Interviewer: What surface does this nanobody cover?

Designer: It sits on the regulatory protein ArsR, across parts of two helices and the neighbouring loops and strands, where charged and nonpolar side chains mix. Every structure and effect on binding here comes from computation, not experiment.

Interviewer: The target sequence is: MDAITLLKCLGDSTRLRILLLTLEESELCVCELVEALELSQPKISRHLALMKTANLLNDRRQGQWIHYRINDALPKWALNIIDNAAEGYQEELAFDKARLAKMGDRPERVIKCCNND

The starting nanobody is: EVQLVESGGRLVRTGGSLRLSCAASGFLSSSLTVGWFRQAPGKEREVVAAITVSDGTTWHADFVKGRFTISRDNAKNTVYLQMNSLKPEDTAVYYCAALLGRSITPDEDYYSYWGQGTQVTVSS

Folding the sequences together gives this model.
């Protein structure tokens, strides 16, 4: 990871919202991101693929569901940039968090969201 | 890289108390969540309690509520597990673990950093 790669990835409003909401929630699946960001699943999935290729996110499978989390192997300077971006984006992120909160608490919101799909 | 070292495990009598410590070193993000897990012989590892570094939000498993309390001292980069009213079924190796995130999860697969474990034995 180099600084240009990180800053270019974060310089997109959709990817920034995905990254910071994932940091806030520790883990998220695609259906949660679709609801929180009010964007289509194909658009969310494309951005997730870019962020995985950039090594910003890791995924794991749990049954048929894919969960995303911040790559905790990122260098210290990159994690510090992400932490500081979260501090500077709290007011904007609050709208995404409010929509996510309307889905309910985990684990029920994930089960309901993913099982209905 | 985050490194976690547990301490404080020992033999105690039923009804006794014990405090475990988890000292963290290396890179310490304000976005870490720290959890205590335990594993008794022949059983699956299970989450006991967790705390967020950012705002101190805590969670405790139902089987330890009222008896165990997780806490933090960010100035010392240390997370504690106060264990009261200990029972023989609390006998296990206790592990400190951490993940990068601001929300607690009981799913151990999210925890990337693990300590070596500390043995707690509760005698009759």
């Amino acid at each position: 990871m180099d600084a240009i790669t990180l800053l270019k990835c974060l310089g997109d409003s959709t990817r920034l919202r995905i990254l910071l909401l994932t940091l806030e929630e520790s883990e998220l699946c695609v259906c949660e991101l679709v609801e929180a960001l009010e964007l289509s699943q194909p658009k969310i999935s494309r951005h997730l693929a870019l962020m995985k290729t950039a090594n910003l996110l890791n995924d794991r499978r749990q049954g048929q569901w894919i969960h995303y989390r911040i790559n905790d192997a990122l260098p210290k300077w990159a994690l510090n940039i992400i932490d500081n971006a979260a501090e500077g984006y709290q007011e904007e992120l609050a709208f995404d968090k409010a929509r996510l909160a309307k889905m309910g608490d985990r684990p029920e919101r994930v089960i309901k969201c993913c099982n209905n799909d | 890289e985050v490194q976690l070292v547990e301490s404080g495990g020992r033999l105690v009598r039923t009804g006794g108390s014990l405090r475990l410590s988890c000292a963290a070193s290396g890179f310490l993000s304000s976005s870490l969540t720290v959890g205590w897990f335990r594993q008794a012989p022949g059983k699956e590892r299970e989450v006991v309690a967790a705390i967020t570094v950012s705002d101190g939000t805590t969670w405790h498993a139902d089987f330890v509520k009222g008896r165990f309390t997780i806490s933090r001292d960010n100035a010392k980069n240390t997370v504690y597990l106060q264990m009261n009213s200990l029972k023989p079924e609390d006998t296990a190796v206790y592990y400190c673990a951490a993940l990068l995130g601001r929300s607690i999860t009981p799913d151990e697969d999210y925890y990337s950093y693990w300590g070596q474990g500390t043995q707690v034995t509760v005698s009759s």

Numbering runs sequentially along each chain, without an antibody scheme. The first candidate is D107S+D109S, in the binder's CDR3 loop. Both aspartates graze target R60. Better binder or worse?

Designer: Neither; predicted binding stays comparable, so the start remains the working design. S107 has no steady contact and S109 only brushes target R60 and Q62, suggesting these charges contribute little here.

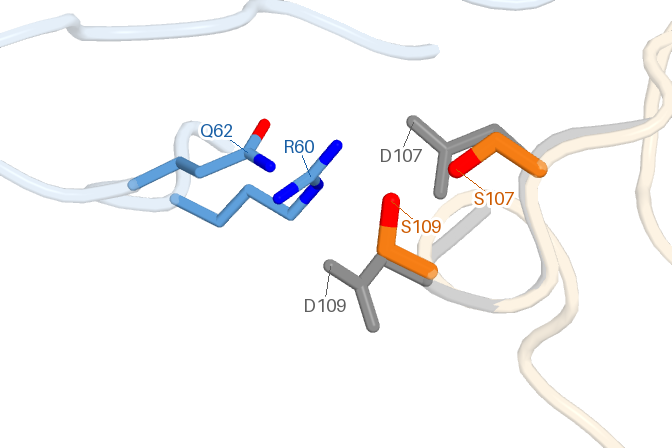
D107S+D109S near target R60 and Q62, with the old binder overlaid on the new pose, old side chains gray, new ones orange and target residues blue. Only one of the repeated predictions is pictured each time, with dashes for its possible hydrogen bonds; a bond that most other predictions lack is treated as absent in the text.

Interviewer: In S30M+S31T+Y113W, S30 grazes target D83, S31 hydrogen-bonds to it, and Y113 bonds to the target's D72 backbone. I can only afford improvements. Does this qualify?

Designer: It doesn't; predicted binding goes down. T31 keeps its bond and M30 stays peripheral, but W113 lies against target D72 without bonding, plausibly for lack of the hydroxyl. CDR3 also loses backbone pairing with target L23 and E24.

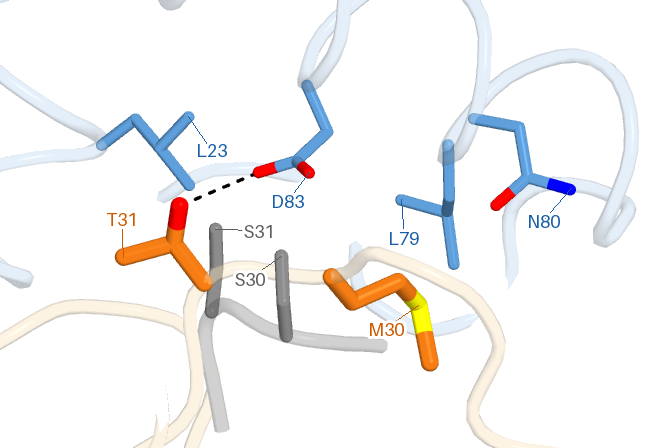
S30M+S31T beside target L23, L79, N80 and D83.

Interviewer: Classify L100Y+I104G+S112R: enhancing, neutral or detrimental? L100 nestles against target L23, I70 and D72, S112 bonds to D72, and I104 has no steady contact.

Designer: Strongly detrimental in the prediction, with no reliable bound arrangement. Tyrosine or arginine may crowd the area around target D72, while glycine could loosen the loop.

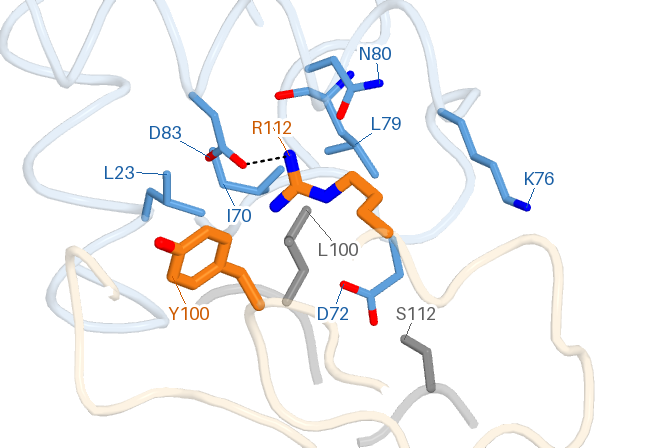
L100Y+S112R with target L23, I70, D72 and L79.

Interviewer: Is S31Y+T105N bad news? S31 touches target L23 as well as D83, while T105 makes no lasting contact.

Designer: Yes, predicted binding falls. Y31 reaches target E24 and A86 but gives up the D83 bond, and binder L100 loses target L23. N105 stays uninvolved. A small hydroxyl probably suits position 31 better than a ring.

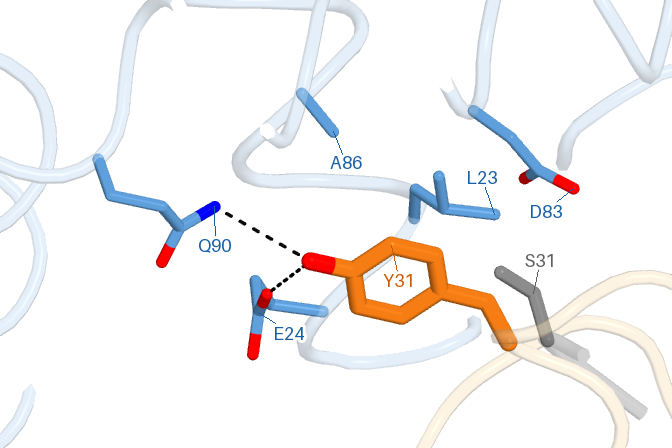
S31Y among target L23, E24, D83 and A86.

Interviewer: S31R+L32Y+D109S replaces that same serine, the noncontacting L32 and the peripheral D109. Does the binder become less sticky?

Designer: Yes, far less by prediction, and its placement becomes uncertain. Arginine may be too long for the serine's spot despite the acids nearby, though its effect isn't isolated.

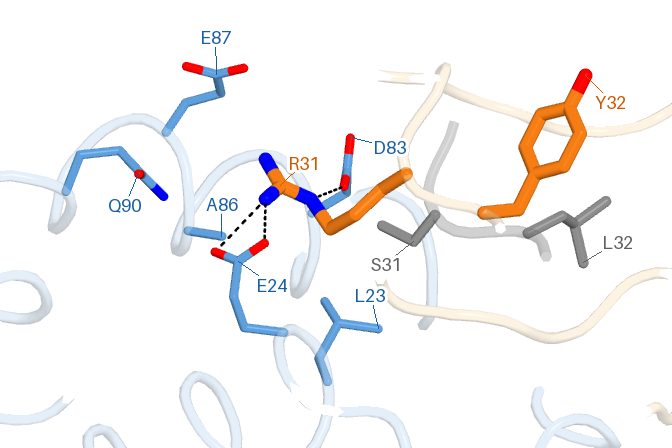
S31R+L32Y with target L23, E24, D83 and E87.

Interviewer: In F27Y+I104L+T105S, only F27 has steady contacts, against target K76 and L79. Better or worse?

Designer: A worse binder, as modelled. Y27 keeps both partners and the other two remain out of contact, so the contacts don't explain the drop.

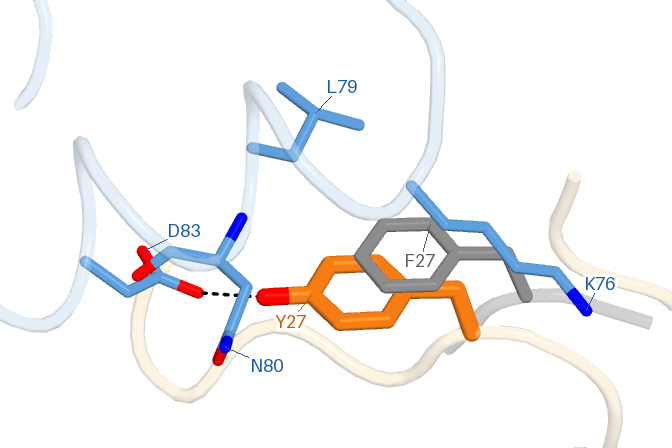
F27Y beside target K76 and L79.

Interviewer: Take L99K+R102G. L99 grazes target S26. R102 forms a salt bridge with target E24, and its backbone bonds to L23 and S26. Is this worth the budget?

Designer: No, computed binding drops sharply, leaving no dependable pose. Glycine removes the charge and may let the loop flex, while lysine may fit poorly in a nonpolar position.

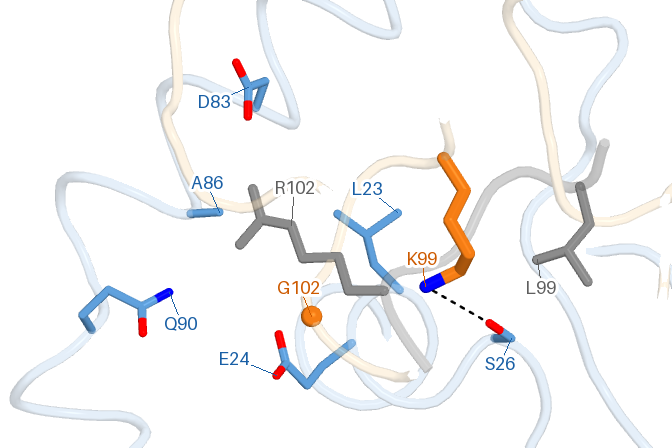
L99K+R102G with target L23, E24 and S26.

Interviewer: How would you classify L28Y+L32Y+Y110F? Neither leucine has a steady partner. Y110 rests on target E27 and R60, its backbone bonding to R69.

Designer: Enhancing, by prediction, and it becomes the working design. Y28 lies against target K76, Y32 brushes D72, and F110 covers S26 and E27 while keeping the R69 bond. Binder F27 loses target L79. A ring along the lysine's carbon chain may help, but the three substitutions share the credit.

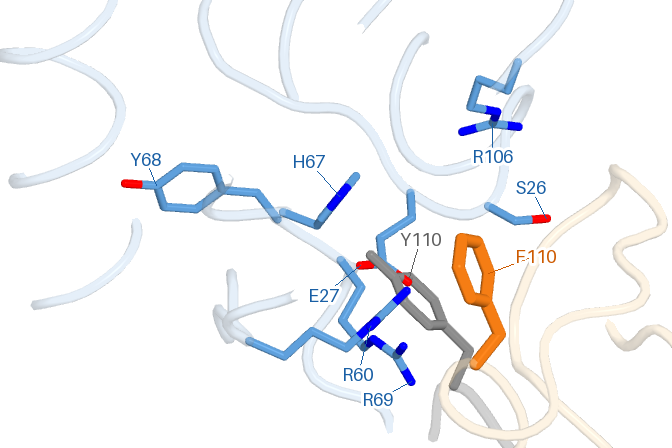
Y110F among target S26, E27, R60 and R69.

Interviewer: Is L99F+T105I bad news? L99 only skims target S26, and T105 has no steady contact.

Designer: No, very good news: predicted binding rises greatly, and both join the working design. F99 and I105 press against target S26, and F110 gains packing against target R69, although some contacts elsewhere disappear. The larger nonpolar side chains probably fill space around that serine.

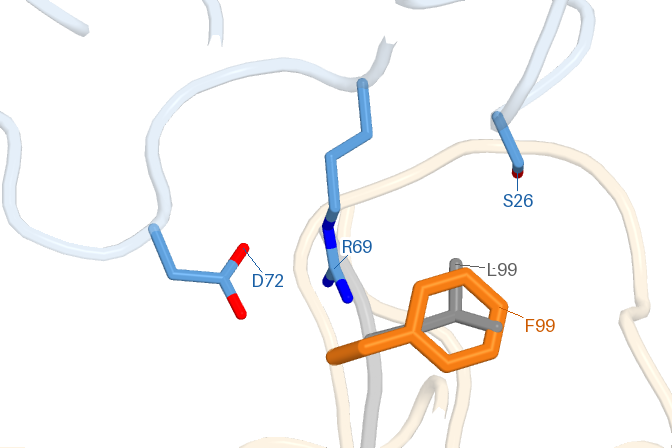
L99F near target S26, R69 and D72.

Interviewer: With S29T+R102E+S103R, is it less sticky? S29 bonds to target D83, R102 pairs with target E24, and S103 holds the target stretch from E24 to S26.

Designer: Yes, much less sticky in the model, with no trustworthy pose. Glutamate at 102 would face an acid, so repulsion is a likely contributor.

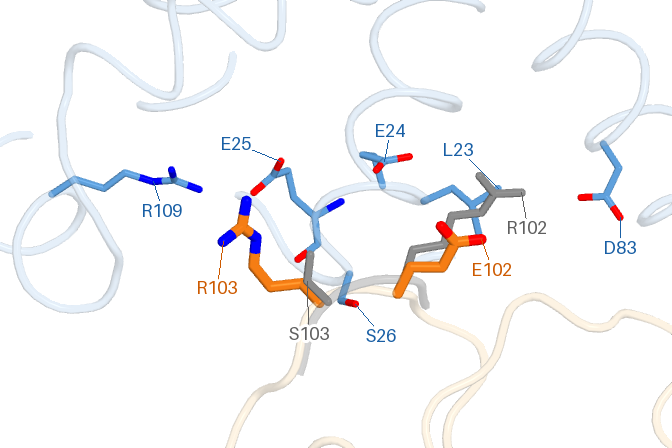
R102E+S103R overlaid on the earlier pose, near target E24, E25 and S26.

Interviewer: Is L100I+D109Y+S112A better or worse? L100 contacts target I70 and D72, D109 grazes target R60, and S112 bonds to D72.

Designer: Neither; expected binding is comparable, and the working design stays. I100 touches target I70, D72 and L79, Y109 leans on R60, and A112 meets D72 without bonding. Added packing may offset that lost bond and a lost salt bridge between binder D107 and target R60.

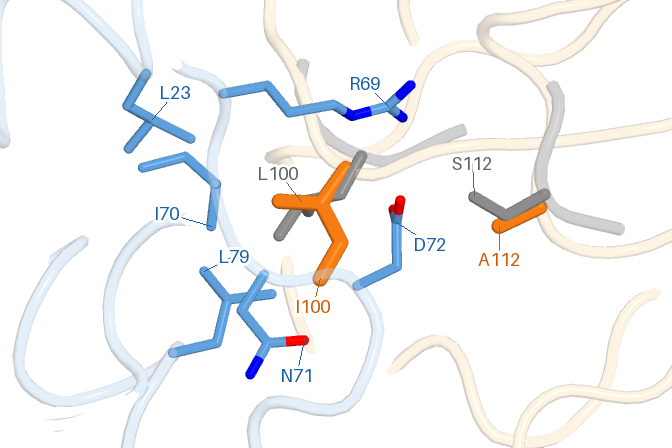
L100I+S112A with target I70, D72 and L79.

Interviewer: In S31R+Y32W+D109R, S31 rests on target L23, while Y32 and D109 skim target L79 and R60 respectively. Does it qualify as an improvement?

Designer: It doesn't; predicted binding falls steeply, and no clear pose emerges. Bulk in CDR1 may crowd the target helices, and R109 could repel target R60.

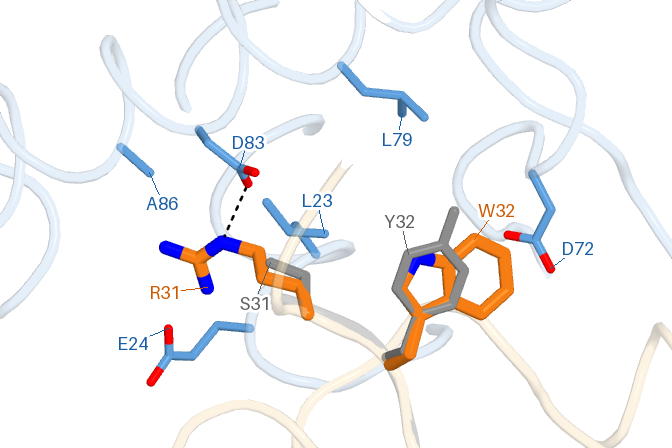
S31R+Y32W with target L23, E24, L79 and D83.

Interviewer: Classify L100N+R102H+D109M. It replaces the leucine on target I70, the arginine paired with target E24, and a peripheral aspartate.

Designer: Severely detrimental, as computed, with the binder's position unresolved. Asparagine brings polarity to a greasy patch, and the shorter, mostly neutral histidine probably cannot maintain the salt bridge.

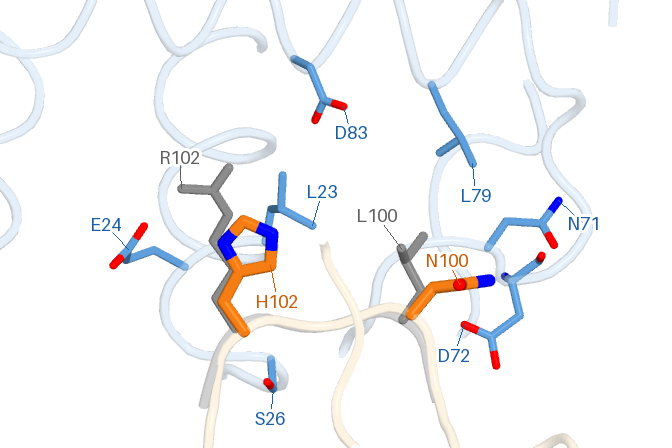
L100N+R102H overlaid on the earlier pose, near target L23, E24 and D72.

Interviewer: Is Y32A+L100G+D109E bad news? Y32 and D109 touch the target lightly, while L100 meets target I70 and bonds through its backbone to D72.

Designer: Yes, very bad for predicted binding. G100 keeps the backbone bond but loses target I70. A32 has no steady contact, E109 stays marginal, and binder D107 loses its salt bridge. The missing nonpolar bulk plausibly leaves a gap.

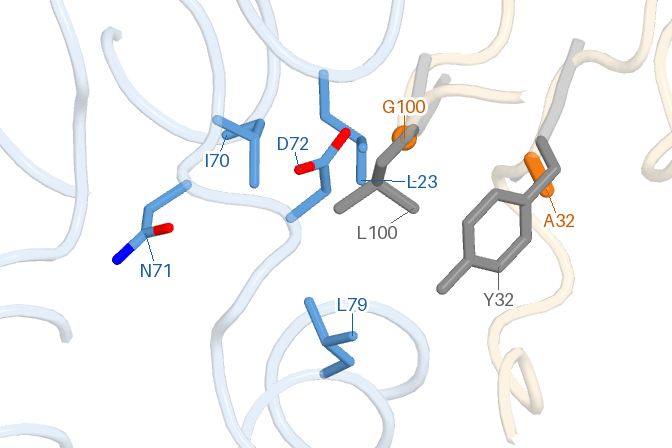
Y32A+L100G with target L23, I70, D72 and L79.

Interviewer: Does Y32F+F99Y+G101E make it less sticky? Y32 skims target L79, F99 presses on target S26, and G101 brushes target L23 and S26.

Designer: Yes, far less, the prediction says, and it offers no firm pose. Glutamate may lack room where glycine sits, near an already acidic stretch, though either ring change could contribute.

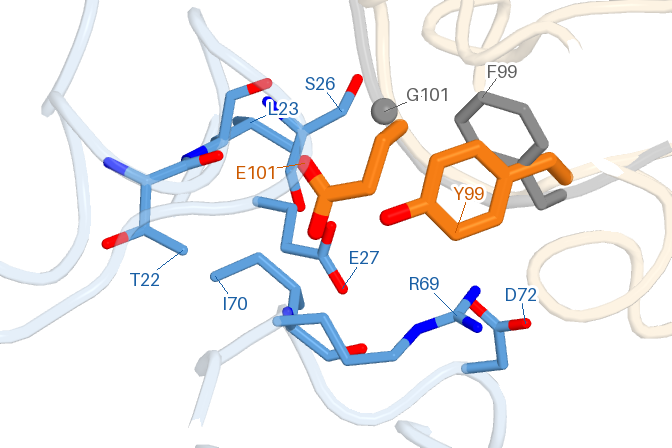
F99Y+G101E overlaid on the earlier pose, near target L23, S26 and E27.

Interviewer: R102G+F110Q+Y113L changes the partner of target E24, the ring spanning target S26, E27, R60 and R69, and the tyrosine on target D72. Better or worse?

Designer: A much worse binder, by prediction. G102 keeps its backbone bonds but has no salt bridge, Q110 bonds to target R69 but loses the ring's packing, and L113 loses steady contact. Backbone bonds alone seem insufficient.

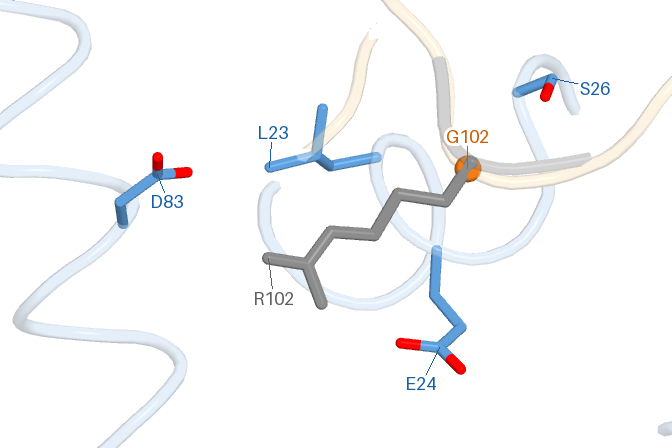
R102G beside target L23, E24, S26 and D83.

Interviewer: T33V+V53L+P106L alters one residue in each CDR, none in steady contact with the target. Does it earn a place in the budget?

Designer: It does; predicted binding goes up, and this becomes the working design. The new residues make no steady contact either, and binder S29 and S31 lose some packing, so contacts don't explain the gain. An effect on loop shape is possible.

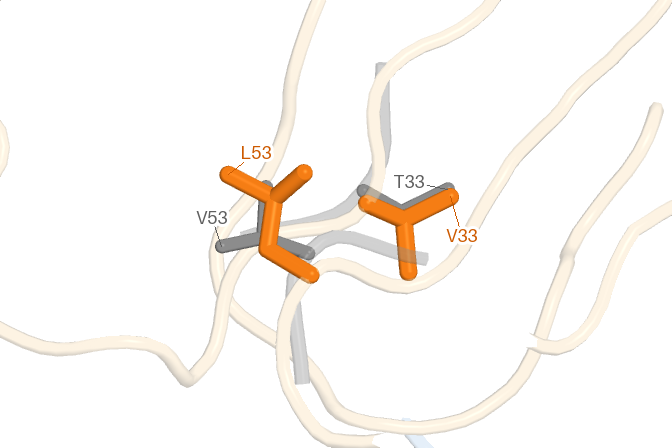
T33V+V53L, with no target residue close enough to draw.

Interviewer: Is Y28E+R102E+F110W bad news? Y28 now lies on target K76 and L79, R102 bridges target E24 and D83, and F110 still spans target S26, E27, R60 and R69.

Designer: Yes, modelled binding is far weaker, without a credible pose. E102 would probably repel both acids, though losing one ring and enlarging another may also cost.

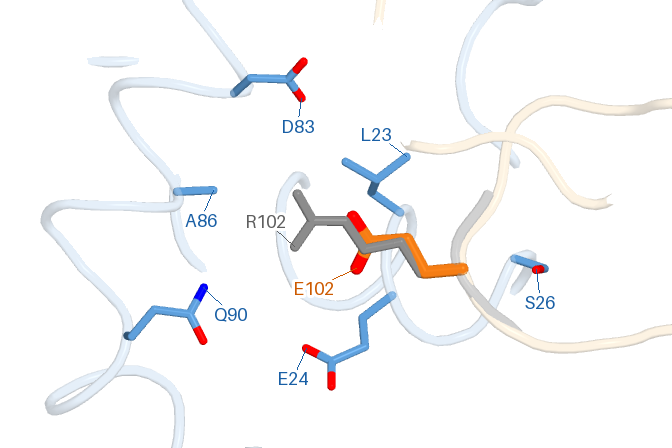
R102E with target L23, E24, S26 and D83.

Interviewer: Which design comes out best overall?

Designer: The one carrying L28Y+L32Y+T33V+V53L+L99F+T105I+P106L+Y110F, predicted to bind far better than the start, with a confidently modelled interface.

Its sequence is: EVQLVESGGRLVRTGGSLRLSCAASGFYSSSYVVGWFRQAPGKEREVVAAITLSDGTTWHADFVKGRFTISRDNAKNTVYLQMNSLKPEDTAVYYCAAFLGRSIILDEDFYSYWGQGTQVTVSS

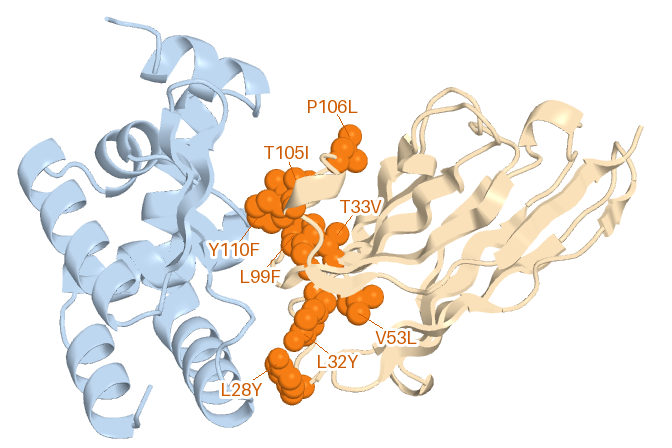
The final complex, with the target pale blue, the binder pale orange and side chains that differ from the start as orange spheres.

Interviewer: What does this target want from a binder?

Designer: The predictions favor a CDR3 that combines charge pairing with nonpolar packing. Arginine at 102 meets target E24 and D83, while its backbone and S103 hold the target stretch from L23 to S26. Position 100 suits leucine or isoleucine against target I70 and L79. F99, I105 and F110 surround target S26, with F110 also reaching R60 and R69, and Y113 offers a hydroxyl suited to the target's D72 backbone.

In CDR1, they favor a ring at 28 over target K76 and L79, and small serines at 29 and 31 bonding to target D83. Binder positions 109 and 112 appear to tolerate some change.

They disfavor candidates that replace R102, enlarge 31 or 101, swap out Y113, or put glycine, asparagine or tyrosine at 100. Because every candidate combines substitutions, each preference for a single position remains an inference.